The target is a thioredoxin-like fold domain-containing protein from an unclassified member of the Chloroflexota, possibly shown here as a single domain.

Target sequence: MLDIKVLGTGCAGCLKMEQTVLEALEALGVRDAKVELVTEERMIEYGLLGDRAPGLLINGKLAWAGSVPTKRQVMDWLKQALVATVA

Starting nanobody, numbered sequentially along the chain: QVQLQESGGGLVQAGGSLRLSCAVSGSVSGIIYMDWYRQAPGKQRELVASLSDRGTTNYADSVKGRFTITRDNAKNTVYLQMNSLKPEDTAVYYCHALKALDDDGFRAALYWGQGTQVTVSS

Predicted structure:
């Protein structure tokens, strides 16, 4: 099961990051991913100041921060994470 | 609109090799991932190998170094070379394609093959 954290909730890019993640999951046919929204104040828990929003954390690894990636880029990162979950 | 036909499965002894083939036909423009999945009895289907239209490959840790995904564009065929096979590799193997239906990949279609059985005896 993918564990996804969208870092940041209070900016237009933050809303776009969340939308992009949800659209990428739907395109990949992933139905059981965990998606959590993390407020800017809590981003320090992951080593980032809130001005680095939007951020994307996948299975505990920072994939991107500071801008909104393309949907295809998010799909590629999620595909990589999907294969890594097989023990 | 896309058809996937697997072949090459069978019974093999541990340590042996098999090559699976997935013939791809129909409207193949827009396919951005070709994948192999497997499902062992009583387990969830799991992604084993993925090949993108940009040439990037990804492998499950359990098969890394033993399995190789390749593509022959002239034959529209994707292969899974499986070496050093173990009993735990026993599963039905499925070919899978993701086709983007628009320029930004917002809409996608997913296609599955029928599956081919691989059985690795000790």
């Amino acid at each position: 099961m993918l564990d996804i954290k969208v870092l940041g909730t209070g900016c237009a890019g933050c809303l776009k990051m969340e939308q992009t993640v949800l659209e990428a999951l739907e395109a990949l046919g992933v139905r059981d991913a965990k998606v959590e929204l993390v407020t800017e104040e809590r981003m320090i828990e992951y080593g980032l100041l809130g001005d680095r929003a939007p951020g994307l954390l996948i299975n505990g690894k920072l994939a991107w921060a500071g801008s909104v990636p393309t949907k295809r880029q998010v799909m590629d990162w999620l595909k990589q994470a999907l294969v890594a979950t097989v023990a | 609109q896309v058809q996937l036909q697997e072949s090459g499965g069978g019974l093999v002894q541990a340590g042996g090799s098999l090559r699976l083939s997935c013939a791809v036909s129909g409207s193949v423009s827009g396919i951005i991932y070709m994948d192999w999945y497997r499902q062992a009895p009583g387990k969830q289907r799991e992604l084993v190998a993925s090949l993108s239209d940009r040439g990037t490959t990804n492998y499950a840790d359990s098969v890394k170094g033993r399995f190789t995904i390749t593509r022959d564009n002239a034959k529209n065929t994707v292969y899974l070379q499986m070496n050093s096979l173990k009993p735990e590799d026993t599963a039905v193997y499925y070919c899978h394609a993701l086709k983007a239906l628009d320029d930004d990949g917002f809409r996608a279609a997913l296609y599955w093959g029928q599956g081919t059985q691989v059985t690795v005896s000790s």

No laboratory measurements lie behind what follows; the structures and the effects on binding are all computational predictions.

Trial 1 combined p.Asp35Asn with p.Leu110Gly in the parent sequence, the term used here for the best design so far. Asp35, in CDR1, formed a salt bridge with target Lys79. Leu110, in CDR3, only grazed Ala27, Leu28 and Gly29 of the target. The pair was predicted to be strongly damaging, and the parent sequence stayed as it was. The model could not place the variant reliably, so no new contacts can be described. One likely factor is that Asn is neutral and cannot replace the charge pairing with Lys79.

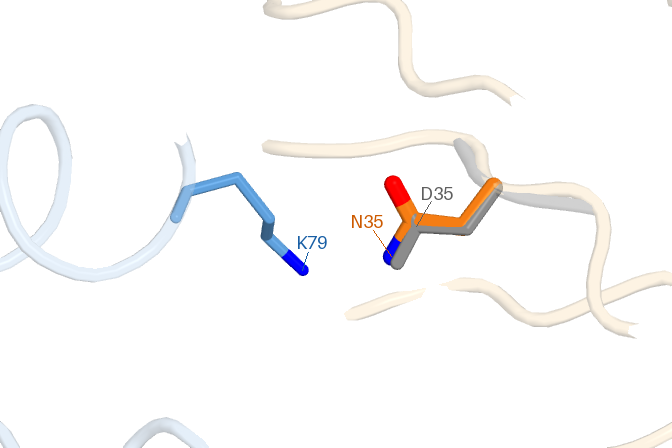
Close-up of p.Asp35Asn laid onto the parent pose, with the old side chain in gray, the new one in orange and target residue Lys79 in blue. Only one of the repeated predictions is pictured each time, with dashes for its possible hydrogen bonds; the discussion ignores those that don't recur across predictions.

Trial 2 brought together p.Ile32Glu in CDR1 and p.Gly105Glu in CDR3. Ile32 packed against target Arg72, while Gly105 made only marginal contact with Met75. This double replacement was also predicted to be strongly damaging, and it was not carried forward. Its pose was too uncertain to interpret. An acidic side chain near Arg72 might have been expected to help, so the parent's contacts do not explain the result.

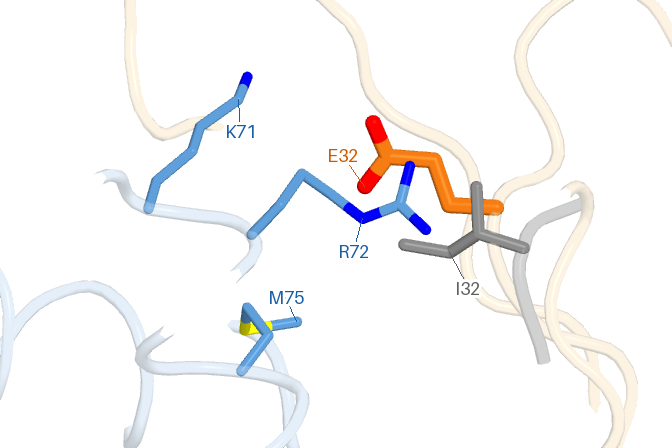
Close-up of p.Ile32Glu with target residues Lys71, Arg72 and Met75.

Trial 3 changed two neighbors in CDR2, p.Asp53Gly and p.Arg54Tyr. Asp53 formed a salt bridge with target Arg72. Arg54 lay against that same Arg72 despite the like charges, and formed a salt bridge with target Asp76. A large loss was predicted, and the parent sequence was kept. No dependable new contacts emerged. Both replacements removed a charge that had an opposite partner on the target, which probably contributed.

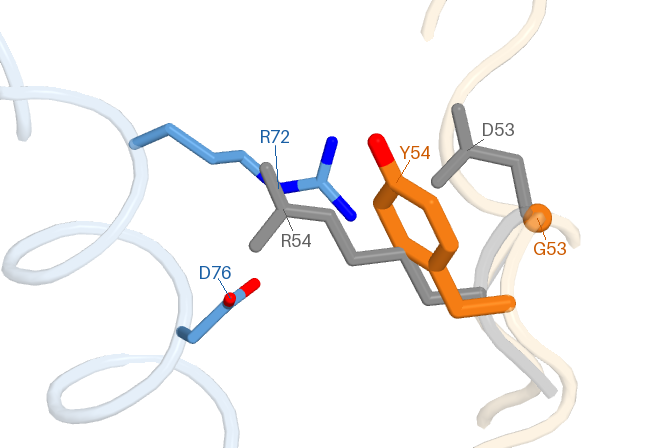
Close-up of p.Asp53Gly and p.Arg54Tyr laid onto the parent pose, with target residues Arg72 and Asp76.

Trial 4 returned to Ile32, still packed on target Arg72, with p.Ile32Trp, and added p.Asp104Thr in CDR3. Asp104 sat at the edge of the interface, just reaching Lys71. The combination was predicted to be strongly damaging and was dropped. The binding pose was again unresolved. A broad aromatic ring could in principle cover more of Arg72, so the contacts offer no clear reason for the failure.

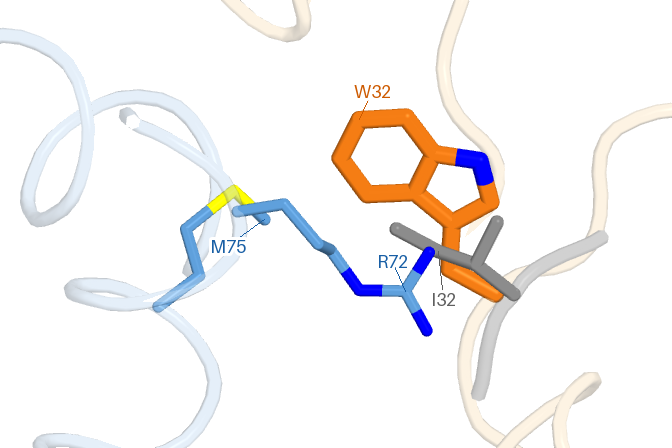
Close-up of p.Ile32Trp with target residues Arg72 and Met75.

Trial 5 introduced two prolines, p.Ser52Pro in CDR2 and p.Asp104Pro in CDR3. Neither original residue did much at the interface: Ser52 brushed target Arg72, and Asp104 brushed Lys71. Even so, the prediction was strongly damaging, and the parent sequence remained in place. The model settled on no trustworthy arrangement. Proline restricts the backbone, so altered loop shape is a plausible cause, though the contacts cannot confirm it.

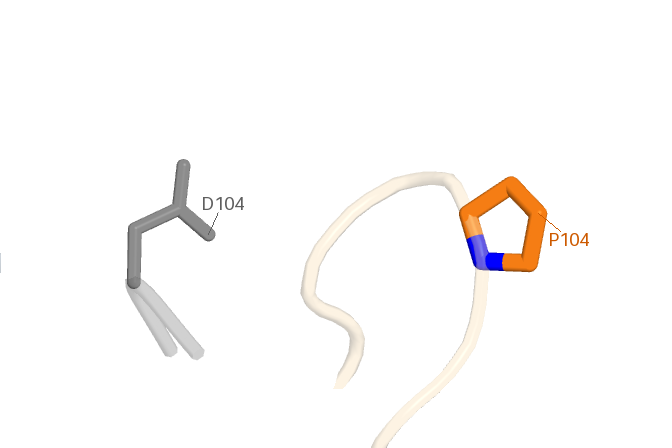
Close-up of p.Asp104Pro laid onto the parent pose, with no target residue close enough to be drawn.

Trial 6 paired p.Ile32His with p.Arg107Gln. Ile32 supplied its usual packing on target Arg72, whereas Arg107, in CDR3, had no steady contact with the target. The outcome was predicted to be strongly damaging, and neither replacement was kept. Where the new side chains would sit is unclear. The contacts do not explain the size of the loss, nor do they show which replacement mattered more.

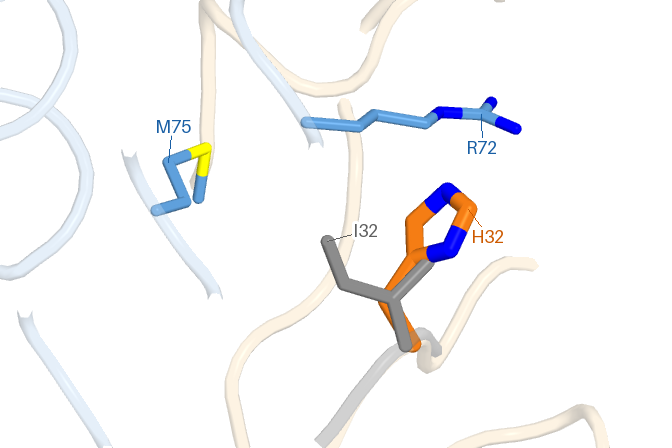
Close-up of p.Ile32His with target residues Arg72 and Met75.

Trial 7 tested p.Asp53Glu and p.Asn58Gly, both in CDR2. Asp53 held its salt bridge with target Arg72, and Asn58 packed on Gln80 and Val83. Together they were predicted to be strongly damaging, so the parent sequence did not change. No new contacts could be assigned with confidence. Glu keeps the negative charge but is longer, while Gly has no side chain to pack with; the second difference may have weakened this edge, but the trial does not separate the two.

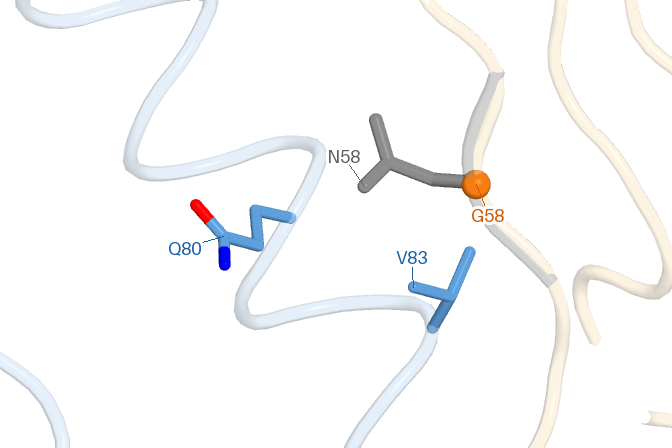
Close-up of p.Asn58Gly laid onto the parent pose, with target residues Gln80 and Val83.

Trial 8 made three replacements: p.Asp53Ser, p.Arg54Asn and p.Ala108Arg. The first two affected the salt bridges with target Arg72 and Asp76 respectively. Ala108, in CDR3, packed on target Ala27. The triple variant was predicted to be strongly damaging and was set aside, without a reliable pose. Ser and Asn are both neutral, so lost charge pairing is a reasonable partial explanation; the share due to Arg108 is unknown.

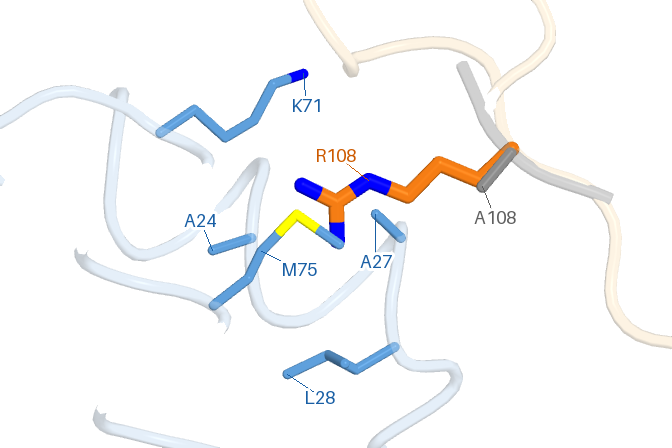
Close-up of p.Ala108Arg laid onto the parent pose, with target residues Ala24, Ala27, Leu28, Lys71 and Met75.

Trial 9 changed two CDR3 positions, p.Ala108Phe and p.Leu110Met. Ala108 was the small residue against target Ala27, and Leu110 the one grazing Ala27, Leu28 and Gly29. This pair was predicted to be strongly advantageous and became the new parent sequence. Phe108 packed on both Ala27 and Met75, and Met110 packed on Leu28. In exchange, Leu98 lost its packing on Leu28 and Met75, and Phe106 its packing on Glu23. The larger nonpolar side chains probably suited this greasy patch better.

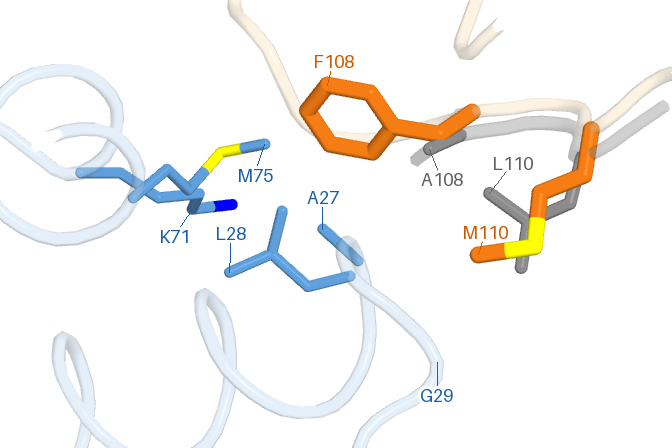
Close-up of p.Ala108Phe and p.Leu110Met with target residues Ala27, Leu28, Gly29, Lys71 and Met75.

Trial 10 placed p.Tyr33Phe and p.Asp35Ser in CDR1. In the updated parent, Tyr33 packed on target Leu28, Met75 and Lys79, and its side chain hydrogen-bonded to Asp76 and to the backbone of Met75 and Asp76. Asp35 still paired with Lys79. The two replacements were predicted to be strongly damaging and were rejected, with no confident placement. Phe keeps the ring but lacks the hydroxyl, and Ser lacks the charge, so lost polar contacts are the likely problem.

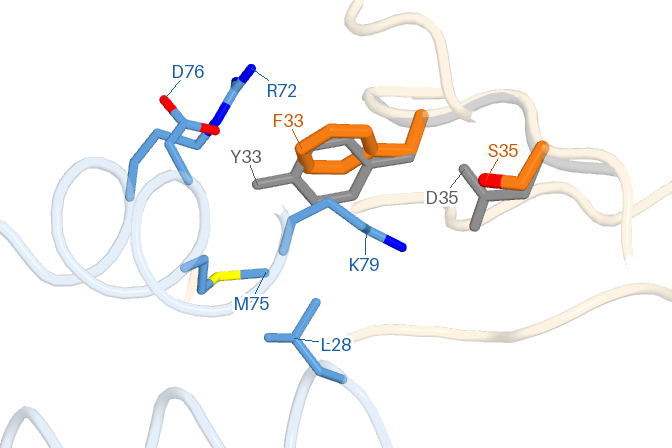
Close-up of p.Tyr33Phe and p.Asp35Ser laid onto the parent pose, with target residues Leu28, Arg72, Met75, Asp76 and Lys79.

Trial 11 joined p.Ser52Ile to p.Gly105Gln. Ser52 had just a slight contact with target Arg72, while the backbone of Gly105 now hydrogen-bonded to Lys71. The result was predicted to be strongly damaging, leaving the parent sequence intact. The new contacts could not be determined. Ile is nonpolar and sits poorly beside charged groups such as Arg72 and Asp76, which may be part of the reason.

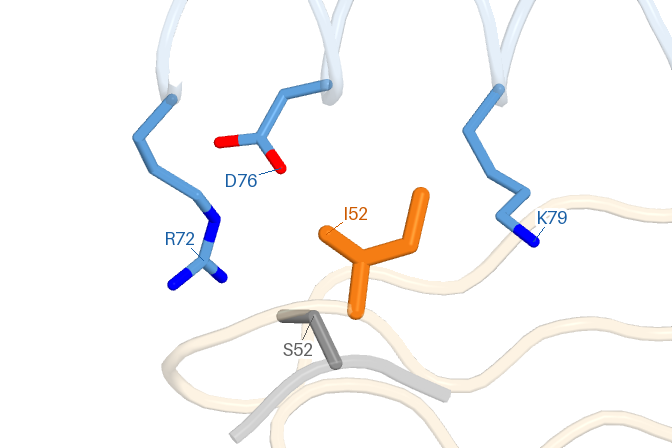
Close-up of p.Ser52Ile laid onto the parent pose, with target residues Arg72, Asp76 and Lys79.

Trial 12 combined p.Arg54Asp, p.Asn58Ser and p.Gly105Ser. Arg54 provided the salt bridge with target Asp76, Asn58 packed on Gln80 and Val83, and Gly105 gave its backbone hydrogen bond to Lys71. The set was predicted to be strongly damaging and went no further; its pose was not reliable. Asp54 would put a negative charge where a positive one had faced Asp76, a probable source of repulsion, but the other two replacements cannot be judged from this trial.

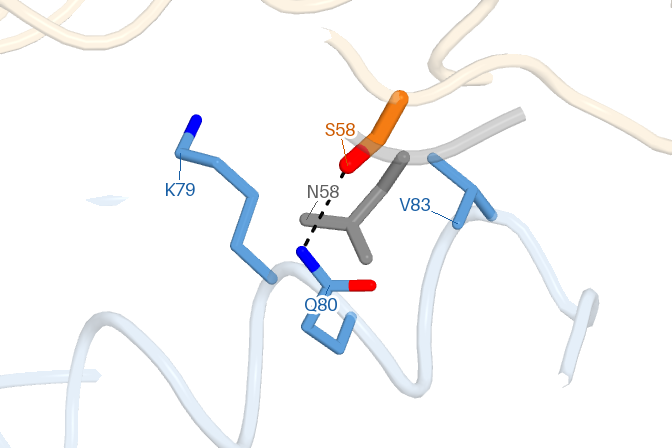
Close-up of p.Asn58Ser with target residues Lys79, Gln80 and Val83.

Trial 13 tried p.Ile32Leu beside p.Tyr33Gln. Ile32 packed on target Arg72, and Tyr33 kept its broad set of contacts with Leu28, Met75, Asp76 and Lys79. Again the prediction was strongly damaging, and the parent sequence stood. No firm pose was available. Ile and Leu are similar in size and character, whereas Gln has no aromatic ring to pack, so the loss at Tyr33 is a plausible contributor, though not an isolated one.

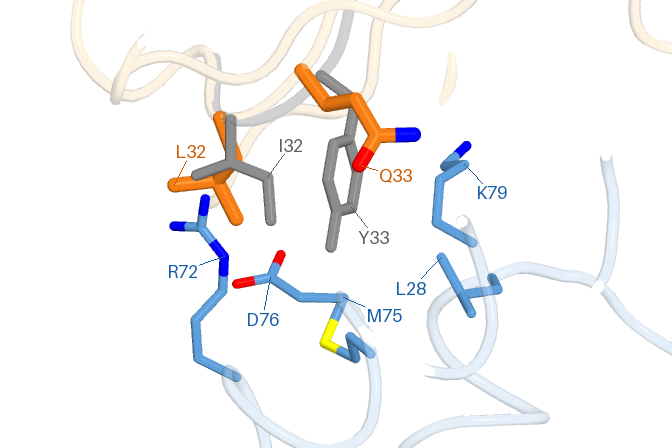
Close-up of p.Ile32Leu and p.Tyr33Gln laid onto the parent pose, with target residues Leu28, Arg72, Met75, Asp76 and Lys79.

Trial 14 altered CDR2 with p.Ser50Trp and p.Ser52Asn. Ser50 packed on target Lys79, and Ser52 had little more than a touch of Arg72. The pair was predicted to be advantageous, by a plain margin, and became the new parent sequence. Trp50 packed on Asp76, Lys79, Gln80 and Val83, and its side chain hydrogen-bonded to the backbone of Lys79. Asn52 hydrogen-bonded to Asp76, and framework Leu47 gained packing on Leu82. Arg54 lost its packing on Arg72, and Asn58 its packing on Gln80. The greater reach of Trp likely helped.

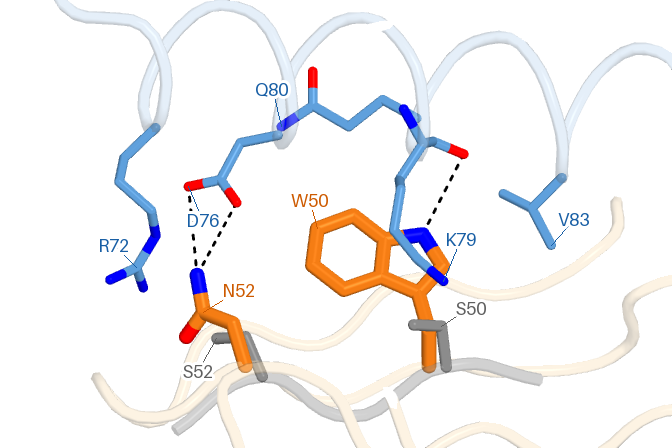
Close-up of p.Ser50Trp and p.Ser52Asn with target residues Arg72, Asp76, Lys79, Gln80 and Val83.

Trial 15 put Ser back at position 50 with p.Trp50Ser and added p.Met110Ser. Trp50 made the wide contact just described, and Met110 packed on target Leu28. The variant was predicted to be strongly damaging, so both parent residues stayed. This time the pose was readable: Ser50 touched only Lys79, and Ser110 had no steady contact. Gains elsewhere, including renewed packing of Asn58 on Gln80, did not compensate. Two small polar side chains probably left too little packing.

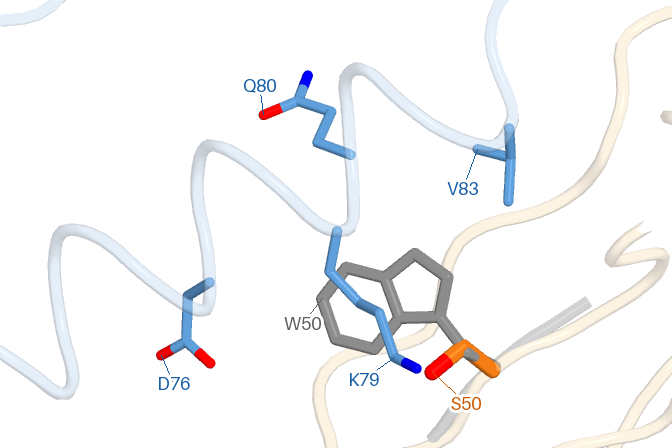
Close-up of p.Trp50Ser with target residues Asp76, Lys79, Gln80 and Val83.

Trial 16 combined p.Asn58Ser, p.Leu98Ile and p.Gly105Asp. Asn58 packed on target Val83, Leu98 lightly touched Ala27, Leu28 and Met75, and the backbone of Gly105 hydrogen-bonded to Lys71. The triple replacement was predicted to be advantageous, again plainly, and was carried forward. Ser58 hydrogen-bonded to Gln80, and Ile98 packed on Leu28. Asp105 kept the backbone hydrogen bond and added a salt bridge with Arg72, where its negative charge is a natural match. Phe108 gained packing on Lys71, while Met110 shifted from Leu28 to Gly29.

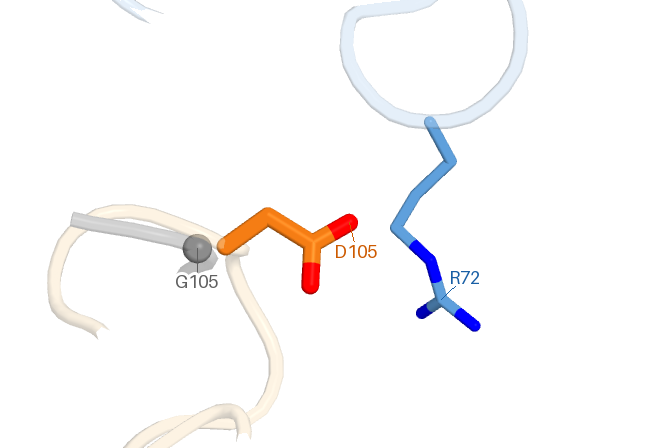
Close-up of p.Gly105Asp with target residue Arg72.

That last variant was the overall best, predicted to be far better than the starting nanobody.

Final nanobody: QVQLQESGGGLVQAGGSLRLSCAVSGSVSGIIYMDWYRQAPGKQRELVAWLNDRGTTSYADSVKGRFTITRDNAKNTVYLQMNSLKPEDTAVYYCHAIKALDDDDFRFAMYWGQGTQVTVSS

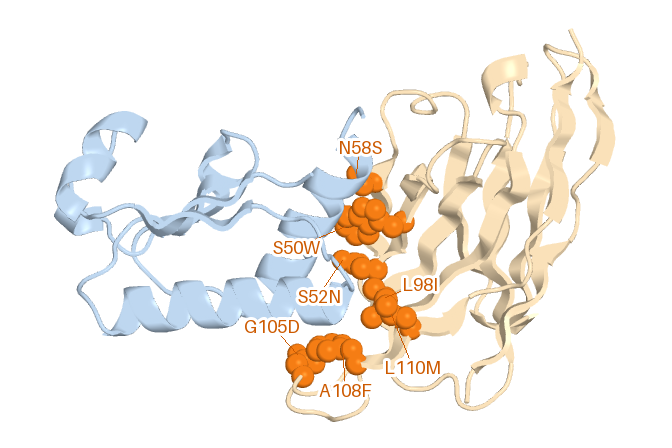
The whole final complex, with the target in pale blue, the binder in pale orange and the side chains that differ from the start shown as orange spheres.

What does this target want from a binder? Every trial combined replacements, so these lessons concern sets of changes, not proven single effects. The predictions favor a greasy CDR3 patch against Ala27, Leu28, Gly29 and Met75 of the target, with Phe at binder position 108, Met at 110 and Ile at 98. They also favor a broad aromatic residue, Trp, at position 50, over Lys79, Gln80 and Val83.

Around that packing, charges need opposite partners: Asp35 for Lys79, and Asp53 and Asp105 for Arg72. Tyr33 is best kept for its ring and hydroxyl together. Asn52 and Ser58 add polar contacts with Asp76 and Gln80. Arg54 is a more cautious case: all its replacements fell in damaging sets, yet it is not among the main contacts of the final model.

The predictions advise against neutralizing Asp35 or Asp53, against Gly or Ser at position 110, and against Pro or Ile at 52. Ile32 is also best left alone, since Glu, Trp, His and Leu all appeared in damaging sets, although its packing on Arg72 does not explain why. At position 105, Asp succeeded in one set while Glu, Gln and Ser failed in others, so the surrounding sequence may matter as much as the residue itself.